The antibody Fv in this run covers a mostly helical patch of its target, a DUF3168 domain-containing protein. One side of the patch is an alanine-rich stretch with a threonine near its middle. Beside it runs a helix bearing glutamates and arginines, and a few loop residues line the edge.

The target sequence is: MTNAVNAVLAALQQAVKADTALTAALGPQGLSDRTVRPQRFPALVVGTVEARDFSTGEAEGAEILLTLEAWSAVSRREAEGLVAEVRRLADSLPEGLDGFRLVNFRHRRTTSRREVKTGLFVAEAGFRAVVE

The starting Fv is: VH: QVQLVQSGAEVKKPGSSVKVSCKASGYTFSDSILEWVRQAPGQGLEWMGIIVVSIGRIDYNQRFKGRVTITADESTSTAYMELSSLRSEDTAVYYCARRSRRLRGGLDLWGQGTLVTVSS VL: DIVMTQTPLSLSVTPGQPASISCRSSQSVTDDDGNVYLHWYLQKPGQSPQLLIYEASKRFSGVPDRFSGSGSGTDFTLKISRVEAEDVGVYYCMQTIKRTSTFGQGTKLEIK

The predicted pose of the binder on its target:
């Protein structure tokens, strides 16, 4: 379960690093998997991650529900634009992960808001991954 | 044909502004990552700024201190660079160039250049 | 800003002879995973620059195999195994590891 989560996150991190639009906006570090609130903006960070057994009769598997958070000090549009780019690359993630096969990886929803305490903008994109 | 076509040469007086256009064709404009680069006579290349159209992110070279404004019009597939408070030192060829999405930002497509002459 | 320093600034080469151009950056243009953000351009007389080498060592489409690039971190080299008349122009290195791109000063290649 933990290894499946790490494999999916690593694939996302590599996809973000290879995406020139995201790296031009975020810098070469790209997607952060730290839960610590970002100090430099714009930022793309891993939010919540939930994993559970999703085995079929023929294969062991995991279901992973994860959130990516795009933060902007400038605008809602920038935060949502980062999410839109992440959704675009999610459709092209490799099926072969280190030790796992990515059966699907689908966007579930995006919500965005301005955070009252800080005035920062955040867009939260939820995804569902199924790995075997 | 994938190309970037820029507006024509301009002659400007000191203190005025110039707006150079860069029209993209042969690929999806919303996927554009466009840089502006200038070259003074006999000099090297100087980076001016960048726009990531899909995200709406714009960054500028601090050397220009707010004199540069980069915009894009998706309905016409055209990016613009406006340089204000022109000085004779701003006489240069101005290029738009595409930062490749797959080559770690290599500039794989260049406009033909726009000569801007600032003379008193 | 990352300063890019090219040497030499000018180079005269007999046709058929090799040429080598160095580019040094003030900070690493290689990330923690080994990805390289260093590119080479040729600007022929009267033309816009054109991409030659990307990611330090990969030839762009249509670039002859006499061009090669190498290096990592802060030190990079562009080599031409046999210089031809069409190779005349100014060569620039460029980094894209930061949001603010920077170019080297340029190296002018001439034929003796």
């Amino acid at each position: 379960m933990t290894n499946a989560v790490n494999a999916v996150l690593a694939a996302l991190q590599q996809a973000v690093k290879a995406d020139t639009a995201l790296t031009a906006a975020l810098g070469p570090q790209g997607l952060s998997d730290r839960t610590v609130r970002p100090q430099r903006f714009p930022a793309l960070v891993v939010g919540t991650v939930e994993a559970r057994d999703f085995s079929t009769g023929e294969a062991e598997g995991a279901e992973i529900l994860l959130t990516l958070e795009a933060w902007s000090a400038v605008s809602r549009r920038e935060a949502e634009g980062l999410v839109a780019e992440v959704r675009r690359l999610a459709d092209s993630l490799p099926e072969g992960l280190d030790g796992f096969r990515l059966v699907n990886f689908r966007h579930r929803r995006t919500t965005s808001r301005r955070e009252v305490k800080t005035g920062l903008f955040v867009a939260e994109a939820g995804f569902r991954a199924v790995v075997e | 044909q994938v190309q970037l076509v820029q507006s024509g040469a301009e002659v400007k007086k000191p203190g005025s502004s110039v707006k150079v256009s860069c029209k993209a064709s042969g690929y999806t404009f919303s996927d554009s990552i466009l840089e502006w680069v200038r070259q003074a006579p006999g000099q090297g290349l100087e980076w001016m700024g960048i726009i990531v159209v899909s995200i709406g992110r714009i960054d500028y070279n601090q050397r220009f201190k707010g004199r540069v404004t980069i915009t894009a019009d998706e309905s016409t597939s055209t990016a613009y660079m406006e340089l204000s408070s022109l000085r004779s030192e701003d006489t240069a060829v101005y290029y738009c160039a595409r930062r490749s999405r797959r080559l770690r930002g290599g500039l794989d497509l260049w406009g033909q250049g726009t000569l801007v002459t600032v003379s008193s | 800003d990352i300063v890019m320093t090219q040497t030499p600034l000018s180079l005269s080469v007999t046709p058929g002879q090799p040429a080598s151009i160095s580019c040094r950056s003030s900070q690493s243009v290689t990330d923690d995973d080994g990805n390289v953000y260093l590119h080479w351009y040729l600007q022929k007389p009267g033309q816009s620059p054109q991409l030659l080498i990307y990611e330090a060592s990969k030839r762009f489409s249509g670039v002859p195999d006499r061009f090669s690039g190498s290096g990592s971190g802060t030190d990079f080299t562009l080599k031409i195994s046999r210089v031809e008349a069409e190779d005349v122009g100014v060569y620039y290195c460029m980094q894209t590891i930061k949001r603010t791109s920077t170019f080297g000063q340029g190296t002018k290649l001439e034929i003796k």

Every structure and outcome here is a computed prediction, and none has been tested by experiment. Residues are numbered sequentially along each chain, not by an antibody scheme.

In the starting model, CDR-H3 sits on target T20, while heavy-chain I33, V52 and I55 gather around target A21. Heavy-chain S54, R57 and R101 engage the glutamates of the neighbouring helix. Light-chain D33 pairs with target K17, and light-chain R99 reaches the backbone of target A25.

Against the target, the heavy-chain S54E mutant is predicted to perform far worse than the starting design. The serine, in CDR-H2, hydrogen-bonds to target E85. With glutamate there, the Fv cannot be placed reliably, so there are no new contacts to read. The likely trouble is that a longer, negatively charged side chain now faces another carboxylate.

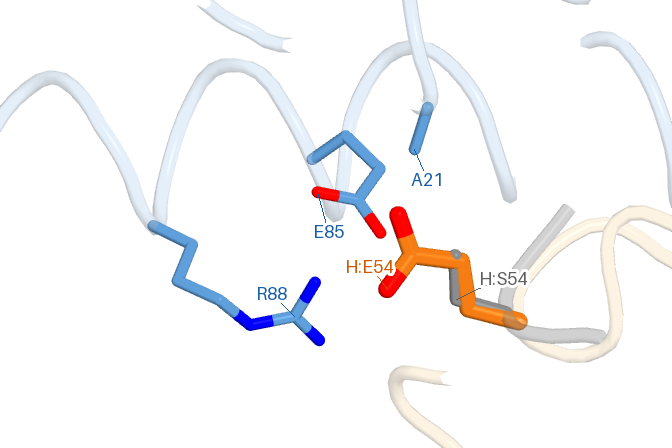
Heavy-chain S54E is laid onto the earlier pose, with the old side chain in gray, the new one in orange, and target A21, E85 and R88 in blue. The close-ups each come from a single predicted structure, whose polar contacts are dashed; the text counts only contacts that most of the models share.

For heavy-chain S54F+G105A, the computed verdict is a severely impaired binder. Again the complex has no dependable pose. Phenylalanine cannot make the serine's hydrogen bond and may be too bulky, while alanine could strain CDR-H3 where the glycine only grazes target T20. We cannot divide the blame between the two mutations.

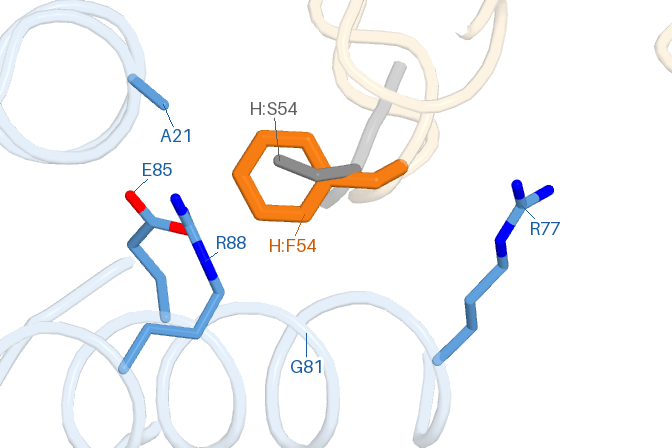
Heavy-chain S54F is shown with target A21, R77, G81, E85 and R88.

The heavy-chain R102E mutant is one to drop, as it is expected to bind far more weakly. This CDR-H3 arginine only brushes target T20, and the mutant's placement is uncertain, so contacts do not explain the loss. Reversing the charge may disturb the loop or its approach to a partly acidic surface.

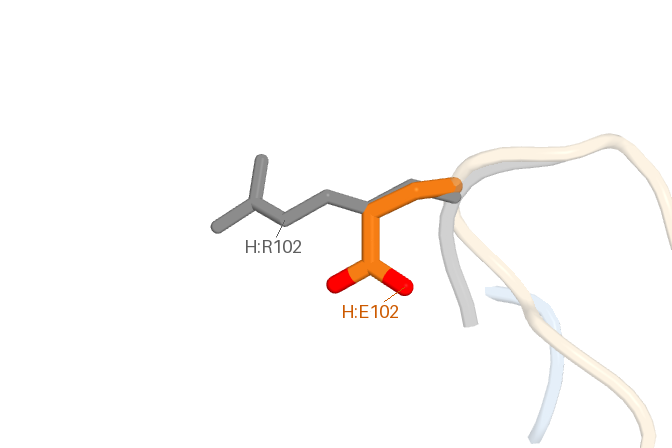
Heavy-chain R102E is laid onto the earlier pose, with no target residue near enough to draw.

The heavy-chain L103P form is predicted to perform better against the target than the running best, which is still the starting design. The leucine has no stable contact, whereas proline rests on target A18. The backbone hydrogen bond from heavy-chain S100 to target T20 gives way to one from heavy-chain R102, and heavy-chain I55 picks up target A25. Proline restricts the backbone, so it plausibly holds CDR-H3 in a shape that fits the helix. This mutation is carried forward.

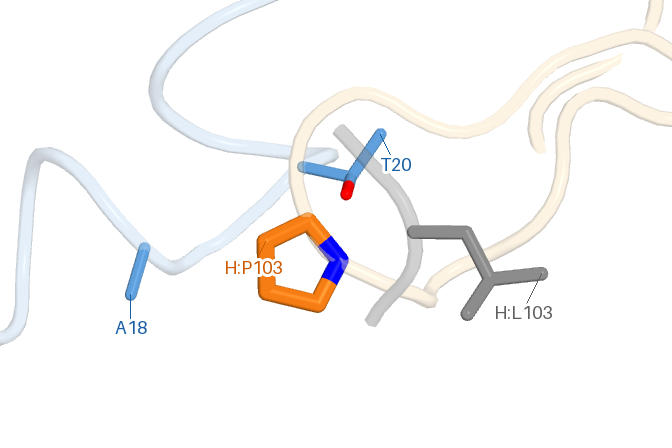
Heavy-chain L103P is shown beside target A18 and T20.

The heavy-chain S54D mutant is modelled as performing far worse than the new running best. The serine's hydrogen bond to target E85 is at stake again, and no trustworthy pose emerges. Charge repulsion could account for both acidic replacements. Taken with the phenylalanine mutant, the simplest reading is that this spot suits a small, neutral hydrogen-bond donor.

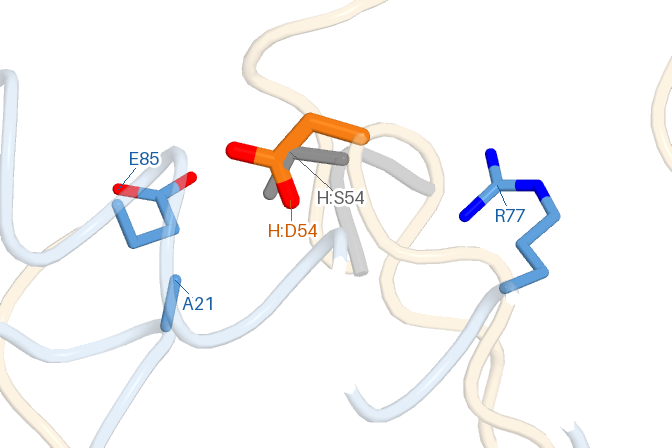
Heavy-chain S54D is laid onto the earlier pose near target A21, R77 and E85.

For light-chain R99F, the predicted verdict is an impaired binder. In the running best, this CDR-L3 arginine lies against target A24 and A25 and hydrogen-bonds to the backbone of the latter. Phenylalanine keeps only the contact with target A24. A rigid ring without a donor seems a poor substitute for a flexible chain with a polar tip.

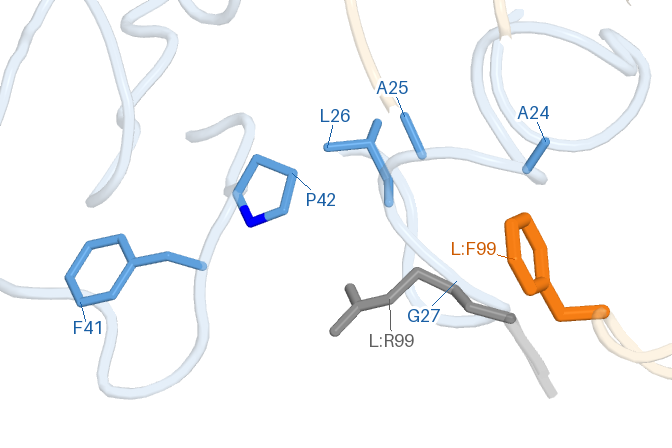
Light-chain R99F is shown with target A24 through G27, F41 and P42.

The light-chain V36T+K98Q mutant is a keeper, expected to bind the target better. Neither position, in CDR-L1 and CDR-L3 respectively, touches the target consistently before or after. Light-chain R99 shifts onto target L26, giving up target A24 and its hydrogen bond to target A25. That exchange does not obviously explain the gain, which may come indirectly from loop shape or charge. Neither mutation can be credited alone, and both join the running best.

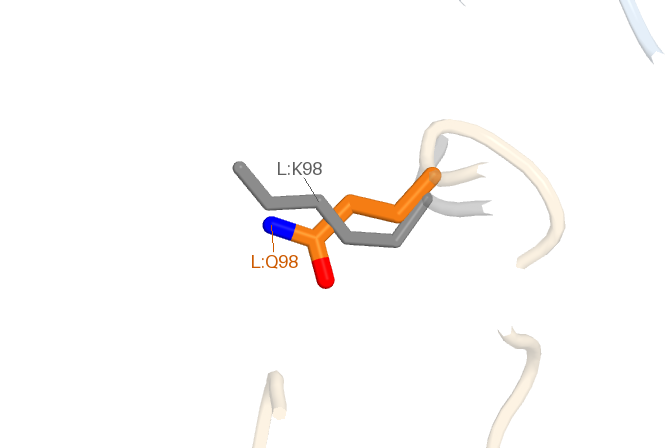
Light-chain K98Q is shown, with no target residue close enough to include.

Against the target, the light-chain V29L form is predicted to perform on a par with the running best. Neither valine nor leucine makes a lasting target contact from this CDR-L1 position, and the loop presumably absorbs the extra carbon. The valine stays.

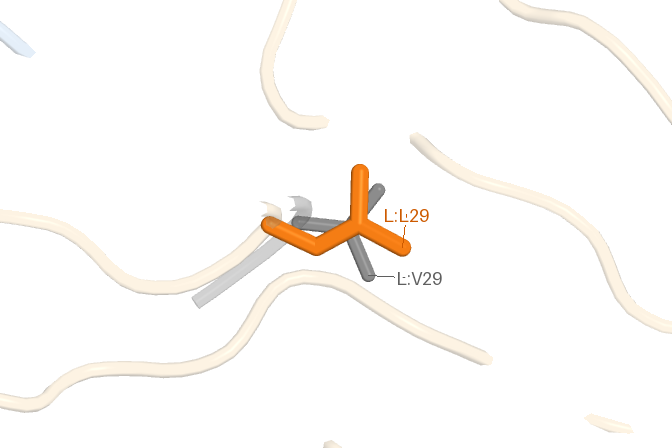
Light-chain V29L is shown, with no target residue within drawing range.

The heavy-chain I33P mutant performs about as well as the running best in the prediction. The CDR-H1 isoleucine touches target T20 and A21, while proline keeps only T20. In CDR-H3, one backbone bond to target T20 moves from heavy-chain R102 back to S100. Heavy-chain R101 loses both its salt bridge to target E85 and its proximity to the like-charged target R88, changes that may offset each other. The mutation is not kept.

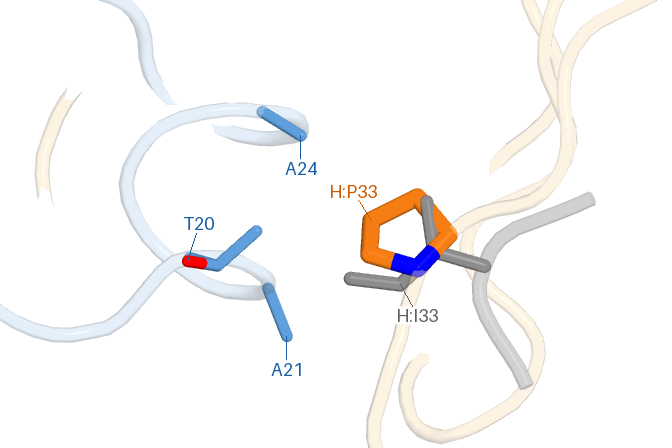
Heavy-chain I33P is shown against target T20, A21 and A24.

For heavy-chain R101L+R104Y, the modelled verdict is a greatly impaired binder. Leucine at 101 retains the backbone bond to target T20 and removes the like charge near target R88, but it cannot pair with target E85. Heavy-chain S54 also loses its bond to that glutamate. At 104, the arginine skims target K17, A18 and T20, and tyrosine skims only K17. New packing of heavy-chain I33 and V52 on target A24 does not compensate. Stripping target E85 of both polar partners is a plausible cause, though the two mutations are not tested separately.

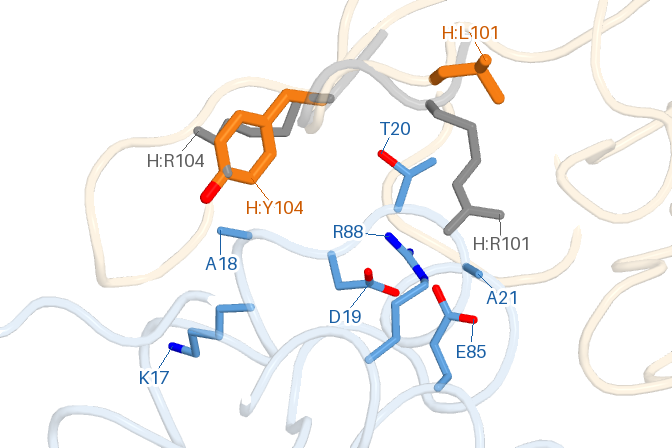
Heavy-chain R101L+R104Y is shown with target K17 through A21, E85 and R88.

The heavy-chain D31S mutant brings no real gain or loss in predicted binding. The CDR-H1 aspartate forms a salt bridge with target R88, and serine has no persistent contact. Meanwhile heavy-chain R101 gains a salt bridge to target D19, and heavy-chain I55 slips off target L22. Either the new ion pair compensates or the old one is worth little, as is common for exposed charges. The running best is unchanged.

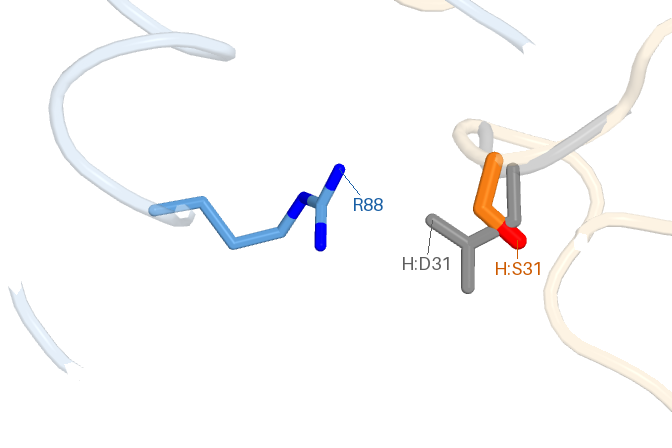
Heavy-chain D31S is shown next to target R88.

The light-chain R99K form is computed to perform level with the running best. The arginine now lies on target A25 and L26. Lysine keeps L26 and hydrogen-bonds to the backbones of target A25 and F41, while heavy-chain R101 again finds target D19. A long, flexible cation of either kind appears to serve here, and the arginine is retained.

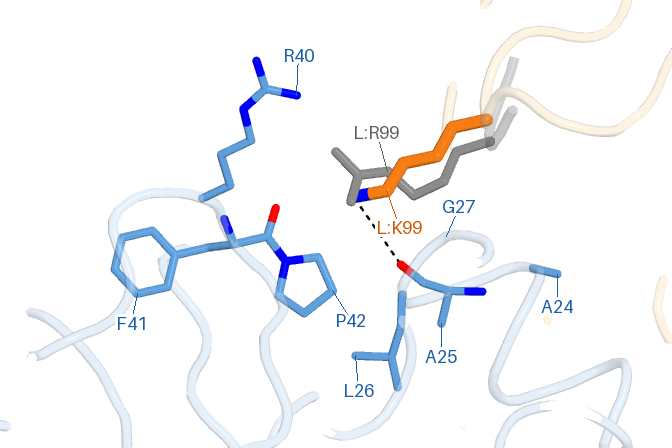
Light-chain R99K is shown with target A24 through G27 and R40 through P42.

Against the target, the heavy-chain P103L mutant is predicted to perform worse than the running best. Restoring leucine removes the contact with target A18, the backbone bond from heavy-chain R102 to target T20, and the packing of heavy-chain I55 on target L22. Light-chain R99 gains contacts with target A24, G27 and the A25 backbone, evidently not enough. The reversion supports proline's value in a second background, so proline stays.

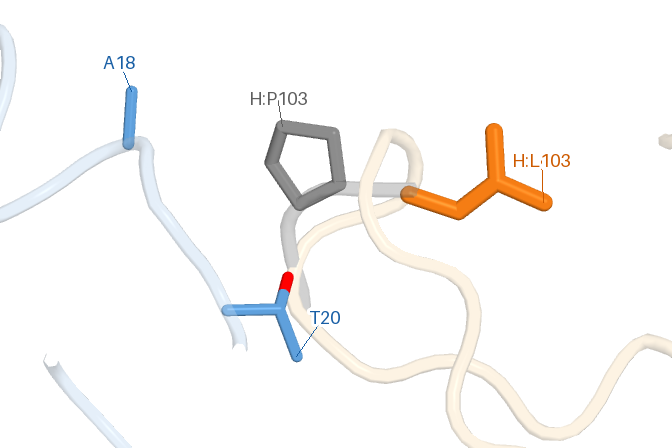
Heavy-chain P103L is shown beside target A18 and T20.

For heavy-chain D59L + light-chain R99W, the computed verdict is a much poorer binder. The CDR-H2 aspartate hardly reaches target A24, whereas leucine packs against it. Tryptophan abandons the arginine's place on target A25 and L26 for T20, T23 and A24. Heavy-chain R57 gains a bond to the target A24 backbone but loses target P42 and its salt bridge with target E78. Heavy-chain I55 leaves target L22, and heavy-chain R101 presses on target R88. The added hydrophobic bulk may displace more useful interactions, although neither mutation can be singled out.

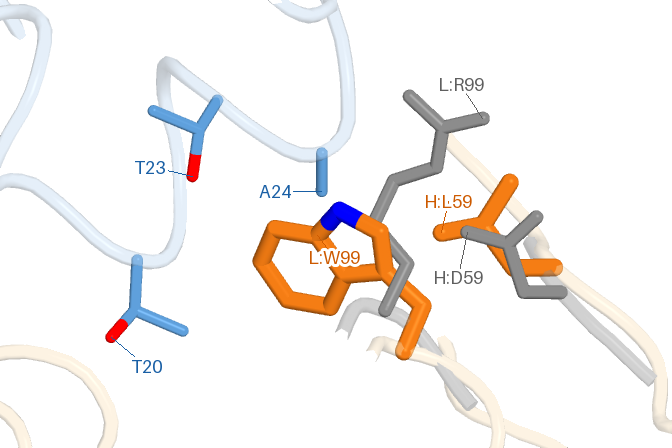
Light-chain R99W and heavy-chain D59L are shown with target T20, T23 and A24, with the old binder laid onto the new pose.

The best design overall is heavy-chain L103P + light-chain V36T+K98Q. It is predicted to be a far better binder than the starting Fv, and its interface is modelled with confidence.

Its sequence is: VH: QVQLVQSGAEVKKPGSSVKVSCKASGYTFSDSILEWVRQAPGQGLEWMGIIVVSIGRIDYNQRFKGRVTITADESTSTAYMELSSLRSEDTAVYYCARRSRRPRGGLDLWGQGTLVTVSS VL: DIVMTQTPLSLSVTPGQPASISCRSSQSVTDDDGNTYLHWYLQKPGQSPQLLIYEASKRFSGVPDRFSGSGSGTDFTLKISRVEAEDVGVYYCMQTIQRTSTFGQGTKLEIK

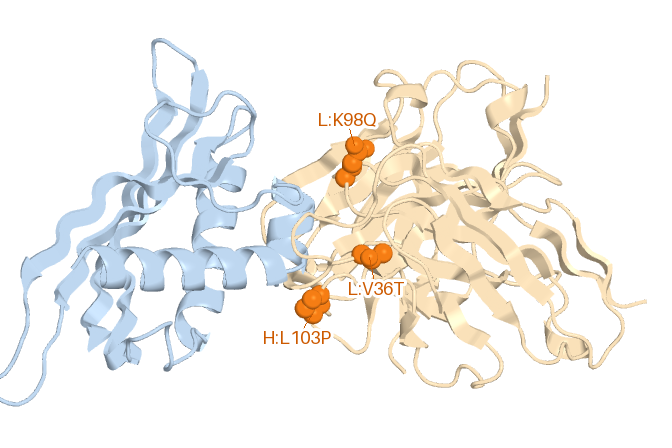
The whole final complex is shown with the target in pale blue, the binder in pale orange, and the side chains that differ from the start as orange spheres.

For this target, the predictions favor aliphatic packing around target A21, supplied by heavy-chain I55 and V52, although neither is varied here. They also favor a CDR-H3 that makes backbone hydrogen bonds to target T20, with proline at heavy-chain 103 resting on target A18. The target's glutamates appear to want polar partners: a small neutral donor at heavy-chain 54 and an arginine at heavy-chain 101 for E85, and an arginine at heavy-chain 57 for E78. Light-chain 99 suits arginine or lysine, and light-chain T36 and Q98 are favored as a pair despite making no steady contact. Heavy-chain 31 and 33 and light-chain 29 each tolerate the one substitution tried. The predictions argue against acids at heavy-chain 54 or 102, probably against bulk at heavy-chain 54, and against trading the interface arginines for aromatic or other hydrophobic side chains.